The target is a transcriptional regulator from bacteria, and the sequence shown may be only one domain of it.

Target sequence: MIDNLSKSELFTRASLLIKYGFRTTIIALDTGLPIHIIRRLHKEVTGKSPCPGQLPESDAIVKSRRALVEGSLLMALYVNIGGDNVYKKLNIDALMKAYDAYLVAREEADLPAEIPWKKLTINEGWVLARDLRSQLASLHRCRCGSLYLTVSQQRIQLKCPVCEIMAEQTTRALFEN

The binder is a minibinder of 63 residues, with a short N-terminal loop leading into three helices.

Starting binder sequence: MPFFFESRRERREFFRELLENNRALRITVLLLYFLFAPGRGSSPSSRRRYRRYRRAFRRILRQ

The site on the target is built mostly from helices. One part is greasy, with Leu73, Ala76, Leu77 and Ile81 close together and Val69, Trp117, Val162, Ile165 and Met166 offering further nonpolar surface. Another part is acidic, with Glu107, Glu108 and Asp110 near one another. A short strand segment around Gly145, Ser146 and Leu147 adds exposed backbone, and Tyr20, Met96 and Lys97 line the area where the binder's N-terminal loop sits.

In the starting model, the binder's Phe4 lies against Leu16, Tyr20, Met96 and Lys97, and its Phe14 reaches Ile81 and Lys97. Helix 1 also places Arg8 and Arg12 in salt bridges with the target's Glu107. Helix 2 supplies most of the nonpolar contact, through residues such as Leu25, Leu32, Leu35 and Phe36. Everything said here about structure and binding comes from computed predictions; none of it has been measured, and whether any of these designs really binds is unknown.

The first variant carries three changes: Arg8 to Asn, Phe14 to Gln and Ser46 to Gln. In the starting design, Arg8 pairs with the target's Glu107, Phe14 rests on Ile81 and Lys97, and Ser46 on helix 3 only grazes Glu114. The variant is a poorer predicted binder, so the starting design remains the current lead. The model does not settle on a reliable placement, so the new side chains have no contacts to interpret. Losing a positive charge opposite Glu107 and an aromatic ring beside Ile81 may both matter, but the three changes cannot be separated.

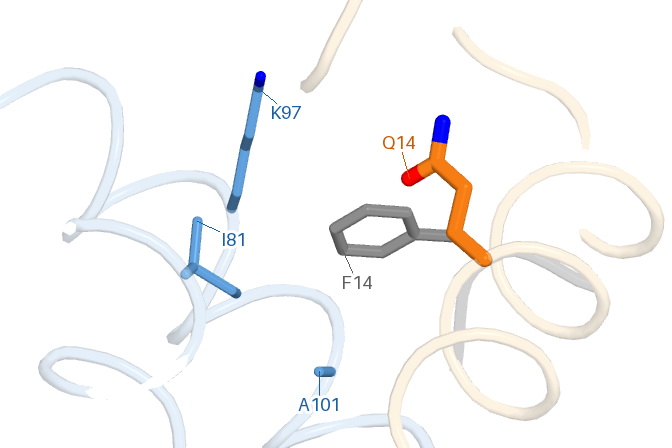
Close-up of Phe14 to Gln, with the old side chain in gray, the new one in orange and the target's Ile81, Lys97 and Ala101 in blue. Dashes in these pictures mark polar contacts in a single prediction; the description keeps to bonds found in a majority of the models.

The next variant changes Phe4 to Leu and Arg54 to Tyr. Phe4 touches the target's Leu16, Tyr20, Met96 and Lys97, and its backbone hydrogen-bonds to Tyr20. Arg54, on helix 3, has no steady partner. Predicted binding is essentially unchanged, and the current lead stays in place. Leu4 keeps the backbone hydrogen bond and still meets Tyr20, Met96 and Lys97, while Tyr54 makes only marginal contact with Glu176. A smaller nonpolar side chain probably covers enough of the same surface at position 4.

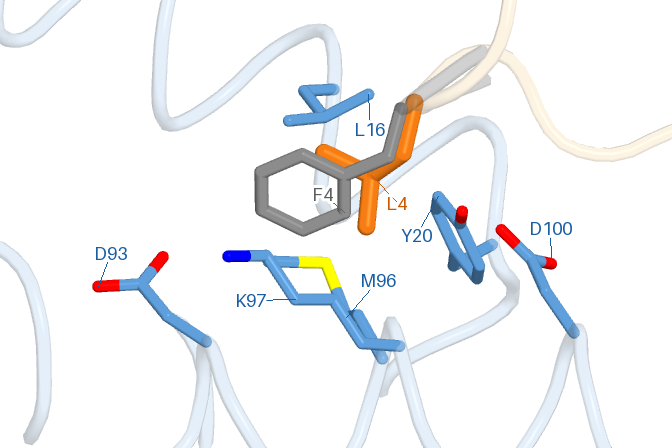
Close-up of Phe4 to Leu, with the target's Leu16, Tyr20, Asp93, Met96, Lys97 and Asp100.

Leu61 to Arg is then tried alone. Leu61 sits near the end of helix 3 and has no steady contact with the target. The variant scores about level with the current lead, which is kept. The Arg61 side chain hydrogen-bonds to the backbone of the target's Cys144, but elsewhere Phe3 loses its contact with Lys19 and Phe4 its packing against Tyr20. The new polar contact may be offset by those small losses.

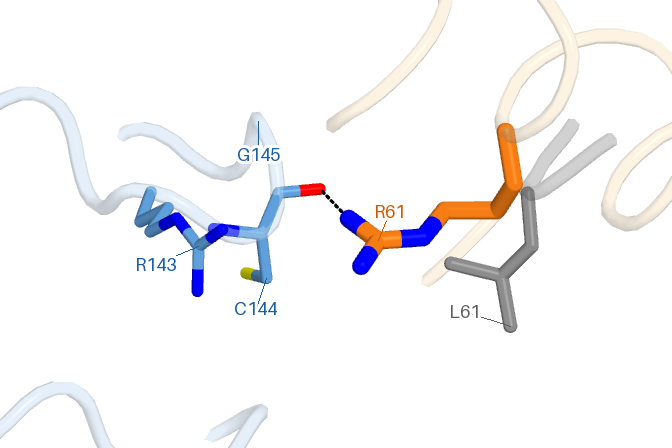
Close-up of Leu61 to Arg, with the target's Arg143, Cys144 and Gly145.

Another variant combines Leu18 to Phe, Phe36 to Trp and Ser46 to Ile. Leu18 lies against the target's Ile81, Phe36 covers Val69 and Trp117, and Ser46 grazes Glu114. This version scores below the current lead and is set aside. Once more the predicted placement is too uncertain to yield contacts. Two of the changes enlarge side chains that already touch the target, so crowding is a possible cause, though no single change can be blamed.

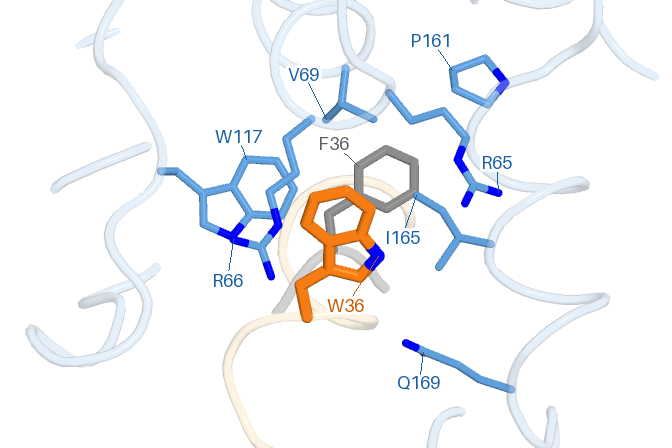
Close-up of Phe36 to Trp, with the target's Arg65, Arg66, Val69, Trp117, Pro161, Ile165 and Gln169.

Arg12 to His, Leu31 to Ala and Leu61 to Arg come next, together. Arg12 touches the target's Val104 and forms a salt bridge with Glu107. Leu31, on helix 2, contacts Cys144, Ser146 and Val162, while Leu61 has no steady contact. The variant is a better predicted binder and becomes the current lead. His12 keeps Val104 but gives up the salt bridge, Ala31 retains only Val162, and Arg61 finds no steady partner this time. Nearby, Ile27 gains Ser146, Thr28 gains Leu73 and Leu32 gains Glu70, while Phe4 loses its packing on Tyr20 and Leu35 its contact with Val162. The smaller Ala31 may let helix 2 settle differently, but the gain belongs to the combination; Leu61 to Arg alone made no clear difference in the starting design.

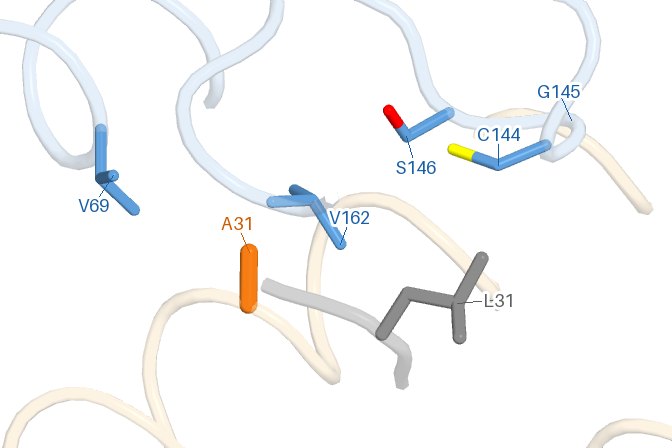
Close-up of Leu31 to Ala, with the target's Val69, Cys144, Gly145, Ser146 and Val162.

From this lead, one variant changes Arg8 to Lys and Phe15 to Tyr. Arg8 pairs with the target's Glu107; Phe15, on helix 1, lies against Ala101, Val104, Ala105 and Glu108. Predicted binding is unchanged within any useful margin, and the lead is not replaced. Lys8 only skims Glu107, and Tyr15 keeps every partner except Glu108. Arg11 gains Val104, while the backbone hydrogen bond from Phe4 to Tyr20 disappears. Both replacements preserve the broad character of the originals, positive at 8 and aromatic at 15, which may explain the small effect.

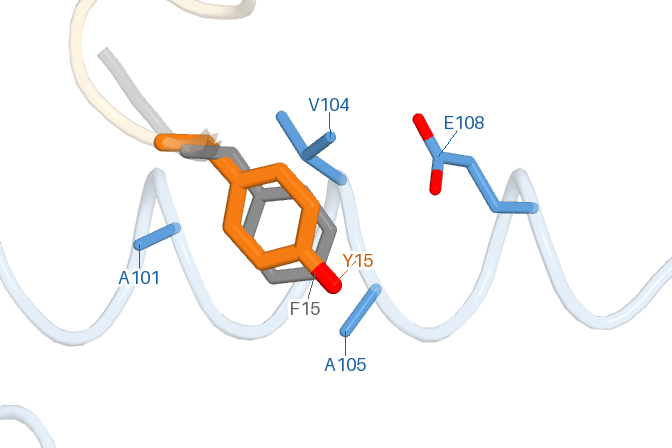
Close-up of Phe15 to Tyr, with the target's Ala101, Val104, Ala105 and Glu108.

A further variant brings Arg16 to Gln, Leu25 to Ala and Leu32 to Met. Arg16 has no steady contact, Leu25 sits on the target's Ala76 and Leu77, and Leu32 touches Glu70, Leu73, Ala105 and Arg106. The result is a poorer predicted binder, and the current lead stands. Met32 keeps all of its predecessor's partners and adds Val69, and Gln16 brushes Glu108. Ala25, by contrast, has only slight contact with Leu73 and Leu77. Elsewhere, Ala24 gains Ser146 and Tyr50 gains Gln169, but Thr28 loses its side-chain hydrogen bond to the backbone of Leu147. The shortened side chain at 25 is a plausible cause, since it leaves less nonpolar contact, but it was not tested alone.

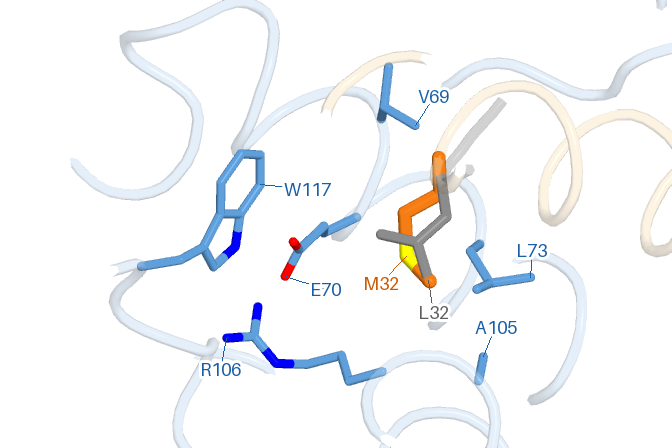
Close-up of Leu32 to Met, with the target's Val69, Glu70, Leu73, Ala105, Arg106 and Trp117.

Ala31 to Val and Tyr53 to Gln are paired next. Ala31 touches the target's Val162, and Tyr53, on helix 3, is in slight contact with Glu108. Predicted binding is reduced, so Ala31 and Tyr53 remain in the lead. Val31 still meets Val162, and the Gln53 side chain even gains a hydrogen bond to the backbone of Ala109. The losses lie elsewhere: Phe4 from Asp93, Leu32 from Glu70 and Leu35 from Arg66. The contacts at the two changed positions do not explain the drop.

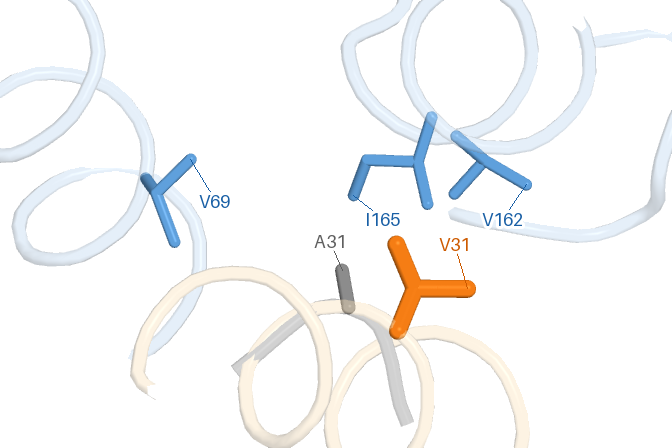
Close-up of Ala31 to Val, with the target's Val69, Val162 and Ile165.

Phe4 to Leu is now tried alone in the current lead. Here the Phe4 backbone hydrogen-bonds to both Tyr20 and Asp100 of the target, and its ring touches Asp93, Met96 and Lys97. The two designs are predicted to bind about equally well, and the lead keeps Phe4. Leu4 retains the backbone bond to Tyr20 but not the one to Asp100, and it trades Asp93 for Tyr20 while holding Met96 and Lys97. Tyr50 also gains Gln169. As before, either nonpolar side chain seems able to serve here.

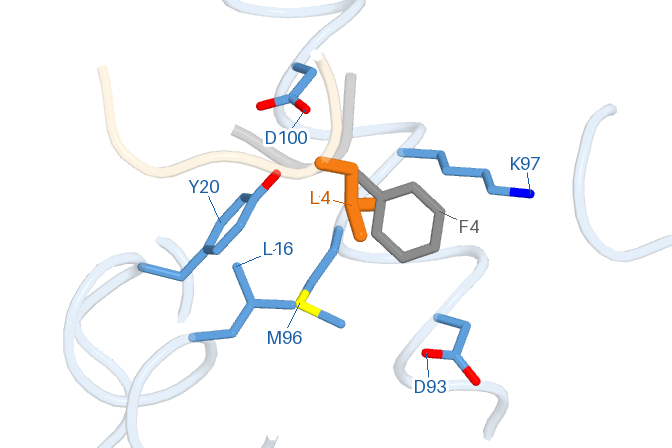
Close-up of Phe4 to Leu in the later lead, with the target's Leu16, Tyr20, Asp93, Met96, Lys97 and Asp100.

The following variant has Arg8 to His, Leu18 to Ile and Leu25 to Gln. Arg8 forms a salt bridge with the target's Glu107, Leu18 touches Ile81, and Leu25 covers Ala76 and Leu77. It scores far below the current lead and is dropped. Yet the contacts look respectable: His8 hydrogen-bonds to Glu107, Ile18 reaches both Leu77 and Ile81, and Gln25 touches Ala76, Leu77 and Asn80 while its side chain hydrogen-bonds to the backbone of Ala76. One possible reason is the cost of placing a polar Gln against a largely nonpolar patch, although the other two changes may contribute.

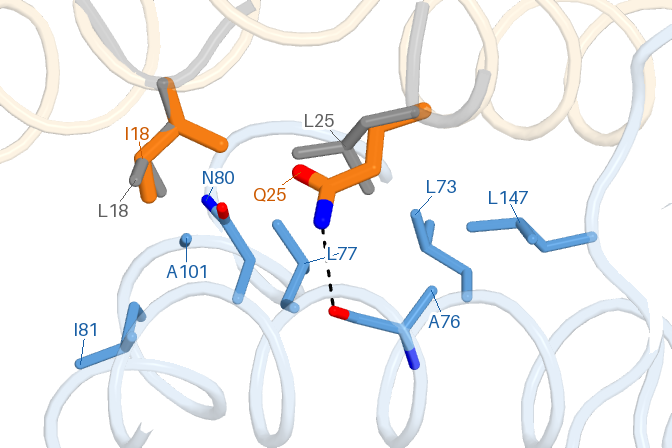
Close-up of Leu25 to Gln and Leu18 to Ile, with the target's Leu73, Ala76, Leu77, Asn80, Ile81, Ala101 and Leu147.

Met1 to Glu, Leu35 to Arg and Gly39 to Asn make up another variant. Met1 grazes the target's Lys19, Leu35 touches Arg66, Val69, Trp117 and Ile165, and Gly39 has no steady contact. This is a poorer predicted binder, and the lead carries on unaltered. Arg35 gains a salt bridge with Glu70 and keeps Trp117, but loses Val69 and Ile165 and lies close to the like-charged Arg106. Glu1 has no steady contact, Asn39 just reaches Arg172, and the Phe4 backbone loses its hydrogen bond to Tyr20. Replacing a nonpolar side chain with a charged one near Arg106 may be unfavorable, though the changes were made together.

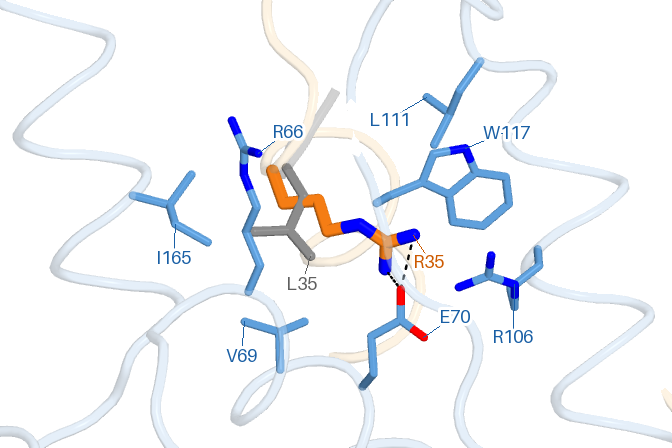
Close-up of Leu35 to Arg, with the target's Arg66, Val69, Glu70, Arg106, Leu111, Trp117 and Ile165.

Gly39 to Ala is then examined by itself, near the end of helix 2, where Gly39 has no steady partner on the target. Predicted binding is unchanged, and Gly39 is retained. Ala39 makes no steady contact either, which fits the lack of effect.

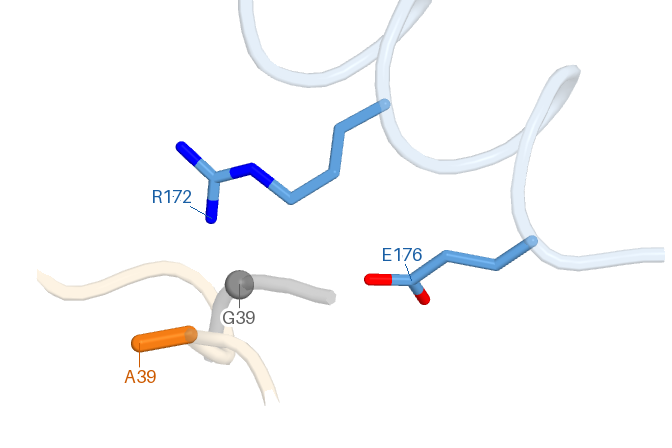
Close-up of Gly39 to Ala, with the target's Arg172 and Glu176.

The next set is Arg8 to Glu, Thr28 to Ala and Pro38 to Ile. Arg8 pairs with the target's Glu107. Thr28 touches Leu73, and its side chain hydrogen-bonds to the backbone of Leu147. Pro38 has no steady contact. With all three in place, predicted binding is improved, and this variant is the current lead from here on. Glu8 now sits near the like-charged Glu107, and Ala28 keeps Leu73 but not the hydrogen bond. Ile38 gains Gln169, Phe3 gains Tyr20, and Arg11 gains both Val104 and a salt bridge with Glu107, while Ala31 loses Val162. Arg11 may compensate for the charge removed at position 8; which change drives the improvement remains open.

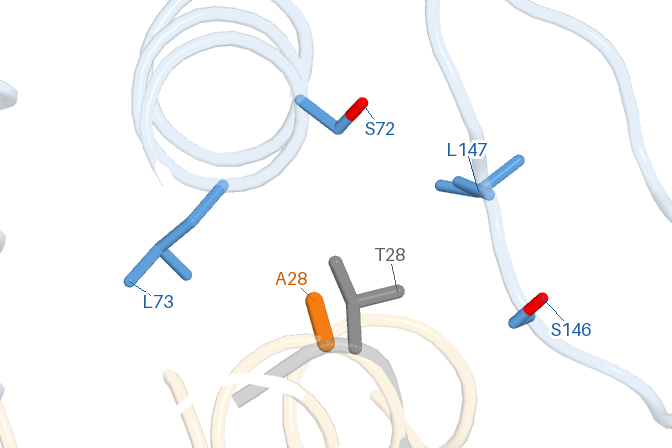
Close-up of Thr28 to Ala, with the target's Ser72, Leu73, Ser146 and Leu147.

Phe3 to Gln and Phe57 to Leu follow. Phe3, in the N-terminal loop, touches the target's Lys19 and Tyr20; Phe57, on helix 3, touches Cys144, Val162 and Met166. The pair scores above the current lead and replaces it. Locally, contact shrinks: Gln3 only brushes Leu16 and Lys19, and Leu57 keeps Met166 alone. Elsewhere, Val29 gains Leu73, Phe34 gains Gln169 and Tyr50 forms a hydrogen bond with Gln169, while Leu32 loses Arg106. The changed residues' own contacts do not account for the gain, and the two effects cannot be separated.

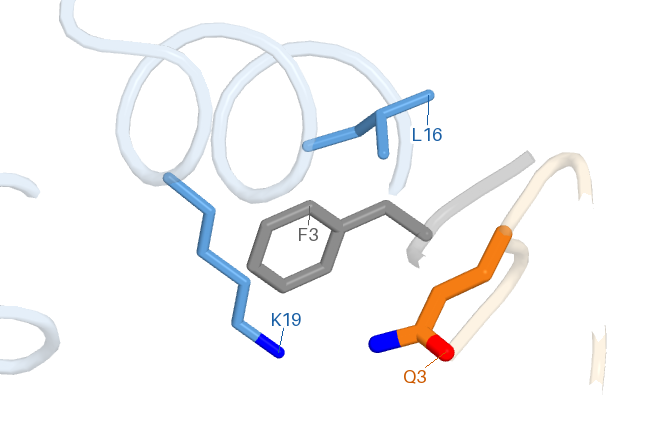
Close-up of Phe3 to Gln, with the old binder laid onto the new pose and the target's Leu16 and Lys19 shown.

Phe14 to Asp, Ala24 to Ile and Arg49 to Tyr are then combined. Phe14 touches the target's Ile81 and Lys97, Ala24 lies against Leu147, and Arg49 forms a salt bridge with Asp110. The variant is a far poorer predicted binder, and the lead is retained. With no dependable placement in the model, the replacements' contacts cannot be read. Losing the positive charge opposite Asp110 and the ring near Ile81 may both hurt, but the bulkier Ile24 is also a candidate.

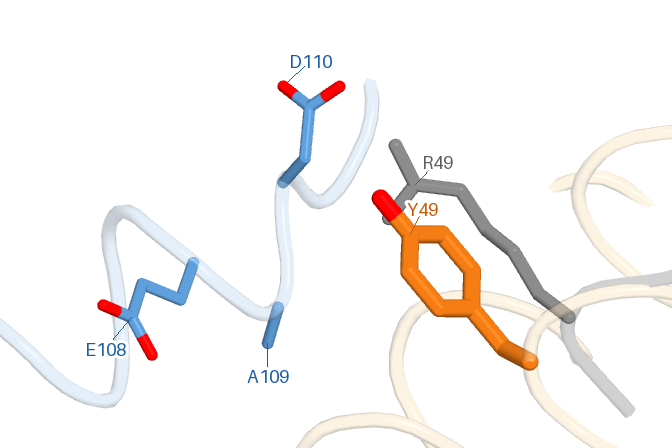
Close-up of Arg49 to Tyr, with the variant laid onto the earlier design's pose and the target's Glu108, Ala109 and Asp110 shown.

Another variant changes His12 to Tyr and Tyr33 to Phe. His12 touches the target's Val104. Tyr33, on helix 2, touches Ala105, Glu108 and Ala109 and hydrogen-bonds to Glu108. Predicted binding is greatly reduced, leaving His12 and Tyr33 in the lead. Tyr12 keeps Val104 and adds Glu108, but Phe33 loses the hydrogen bond and Ala105. Farther away, Arg40 loses its salt bridge with Asp110, Tyr50 its hydrogen bond to Gln169 and Arg61 its contact with Val162, though Ala31 regains Val162. Removing the hydroxyl that engages Glu108 is a reasonable suspect, but it was not isolated.

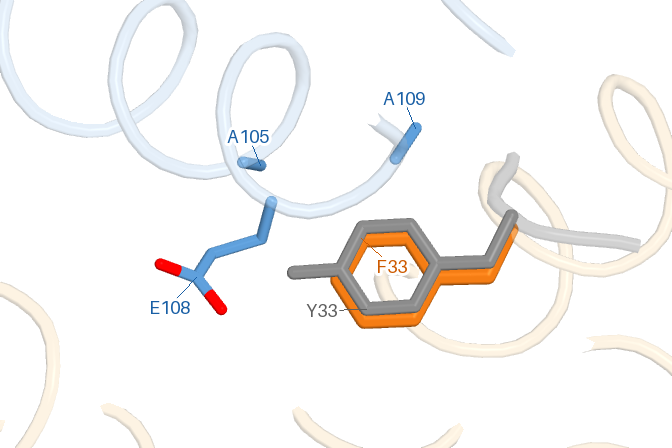
Close-up of Tyr33 to Phe, with the target's Ala105, Glu108 and Ala109.

Finally, Arg54 to Tyr returns as a single change in the current lead, where Arg54 has only slight contact with the target's Met166. This variant is a better predicted binder and takes over as the lead. Tyr54 lies against Met166 and hydrogen-bonds to Thr170, while Val29 loses Leu73 and Leu35 loses Trp117. An aromatic side chain with a hydroxyl suits this mixed spot, which likely explains the gain. In the starting design, the same change came with Phe4 to Leu, found only a marginal contact and made no clear difference, so its value appears to depend on the surrounding interface.

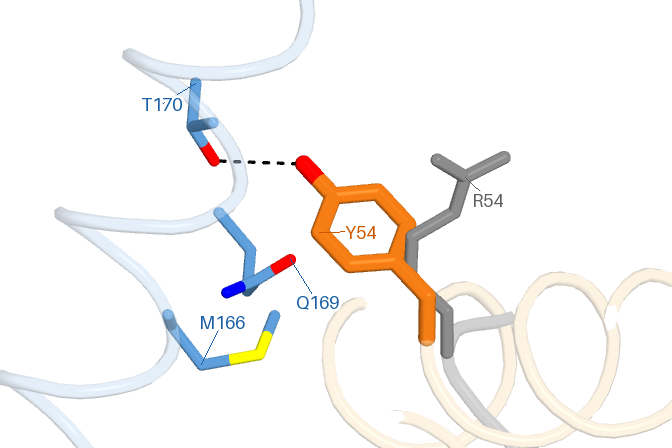
Close-up of Arg54 to Tyr, with the target's Met166, Gln169 and Thr170.

This last variant is the overall best, and it is a far better predicted binder than the starting design. It carries Gln3, Glu8, His12, Ala28, Ala31, Ile38, Tyr54, Leu57 and Arg61.

Final binder sequence: MPQFFESERERHEFFRELLENNRALRIAVLALYFLFAIGRGSSPSSRRRYRRYYRALRRIRRQ

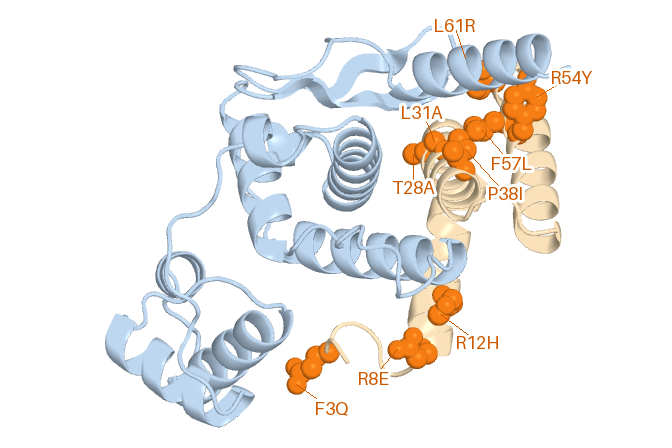
The whole final complex, with the target in pale blue, the binder in pale orange and the side chains that differ from the start shown as orange spheres.

Taken together, the predictions favor a binder that keeps a nonpolar core on helices 1 and 2. Position 25 wants a full-sized nonpolar side chain over Ala76 and Leu77: both Ala and Gln there belong to variants that lose. Phe14 is best kept beside Ile81 and Lys97, since Gln and Asp both appear in losing combinations, and Leu18 and Leu35 also look worth preserving. Position 4 is more forgiving, accepting Phe or Leu. These lessons carry some doubt wherever changes were made together.

Around the acidic patch, the final model uses Arg11 with Glu107, Arg16 with Glu108, and Arg40 and Arg49 with Asp110, while Tyr33 hydrogen-bonds to Glu108. Keeping these partners is the cautious choice. A positive charge at position 8 is not essential, because Glu8 is part of an improved design that also has Arg11 pairing with Glu107. Toward the end of helix 3, Tyr54 is the clearest single gain, joining nonpolar contact with Met166 to a hydrogen bond with Thr170.

More contact is not always better: Ala28, Ala31 and Leu57 all arrive in improved combinations despite touching less of the target than the residues they replace. What to avoid, as far as these predictions go, is a polar or charged side chain against the greasy surface, the loss of Tyr33's hydroxyl, and added bulk at positions 24 or 31 without testing it alone.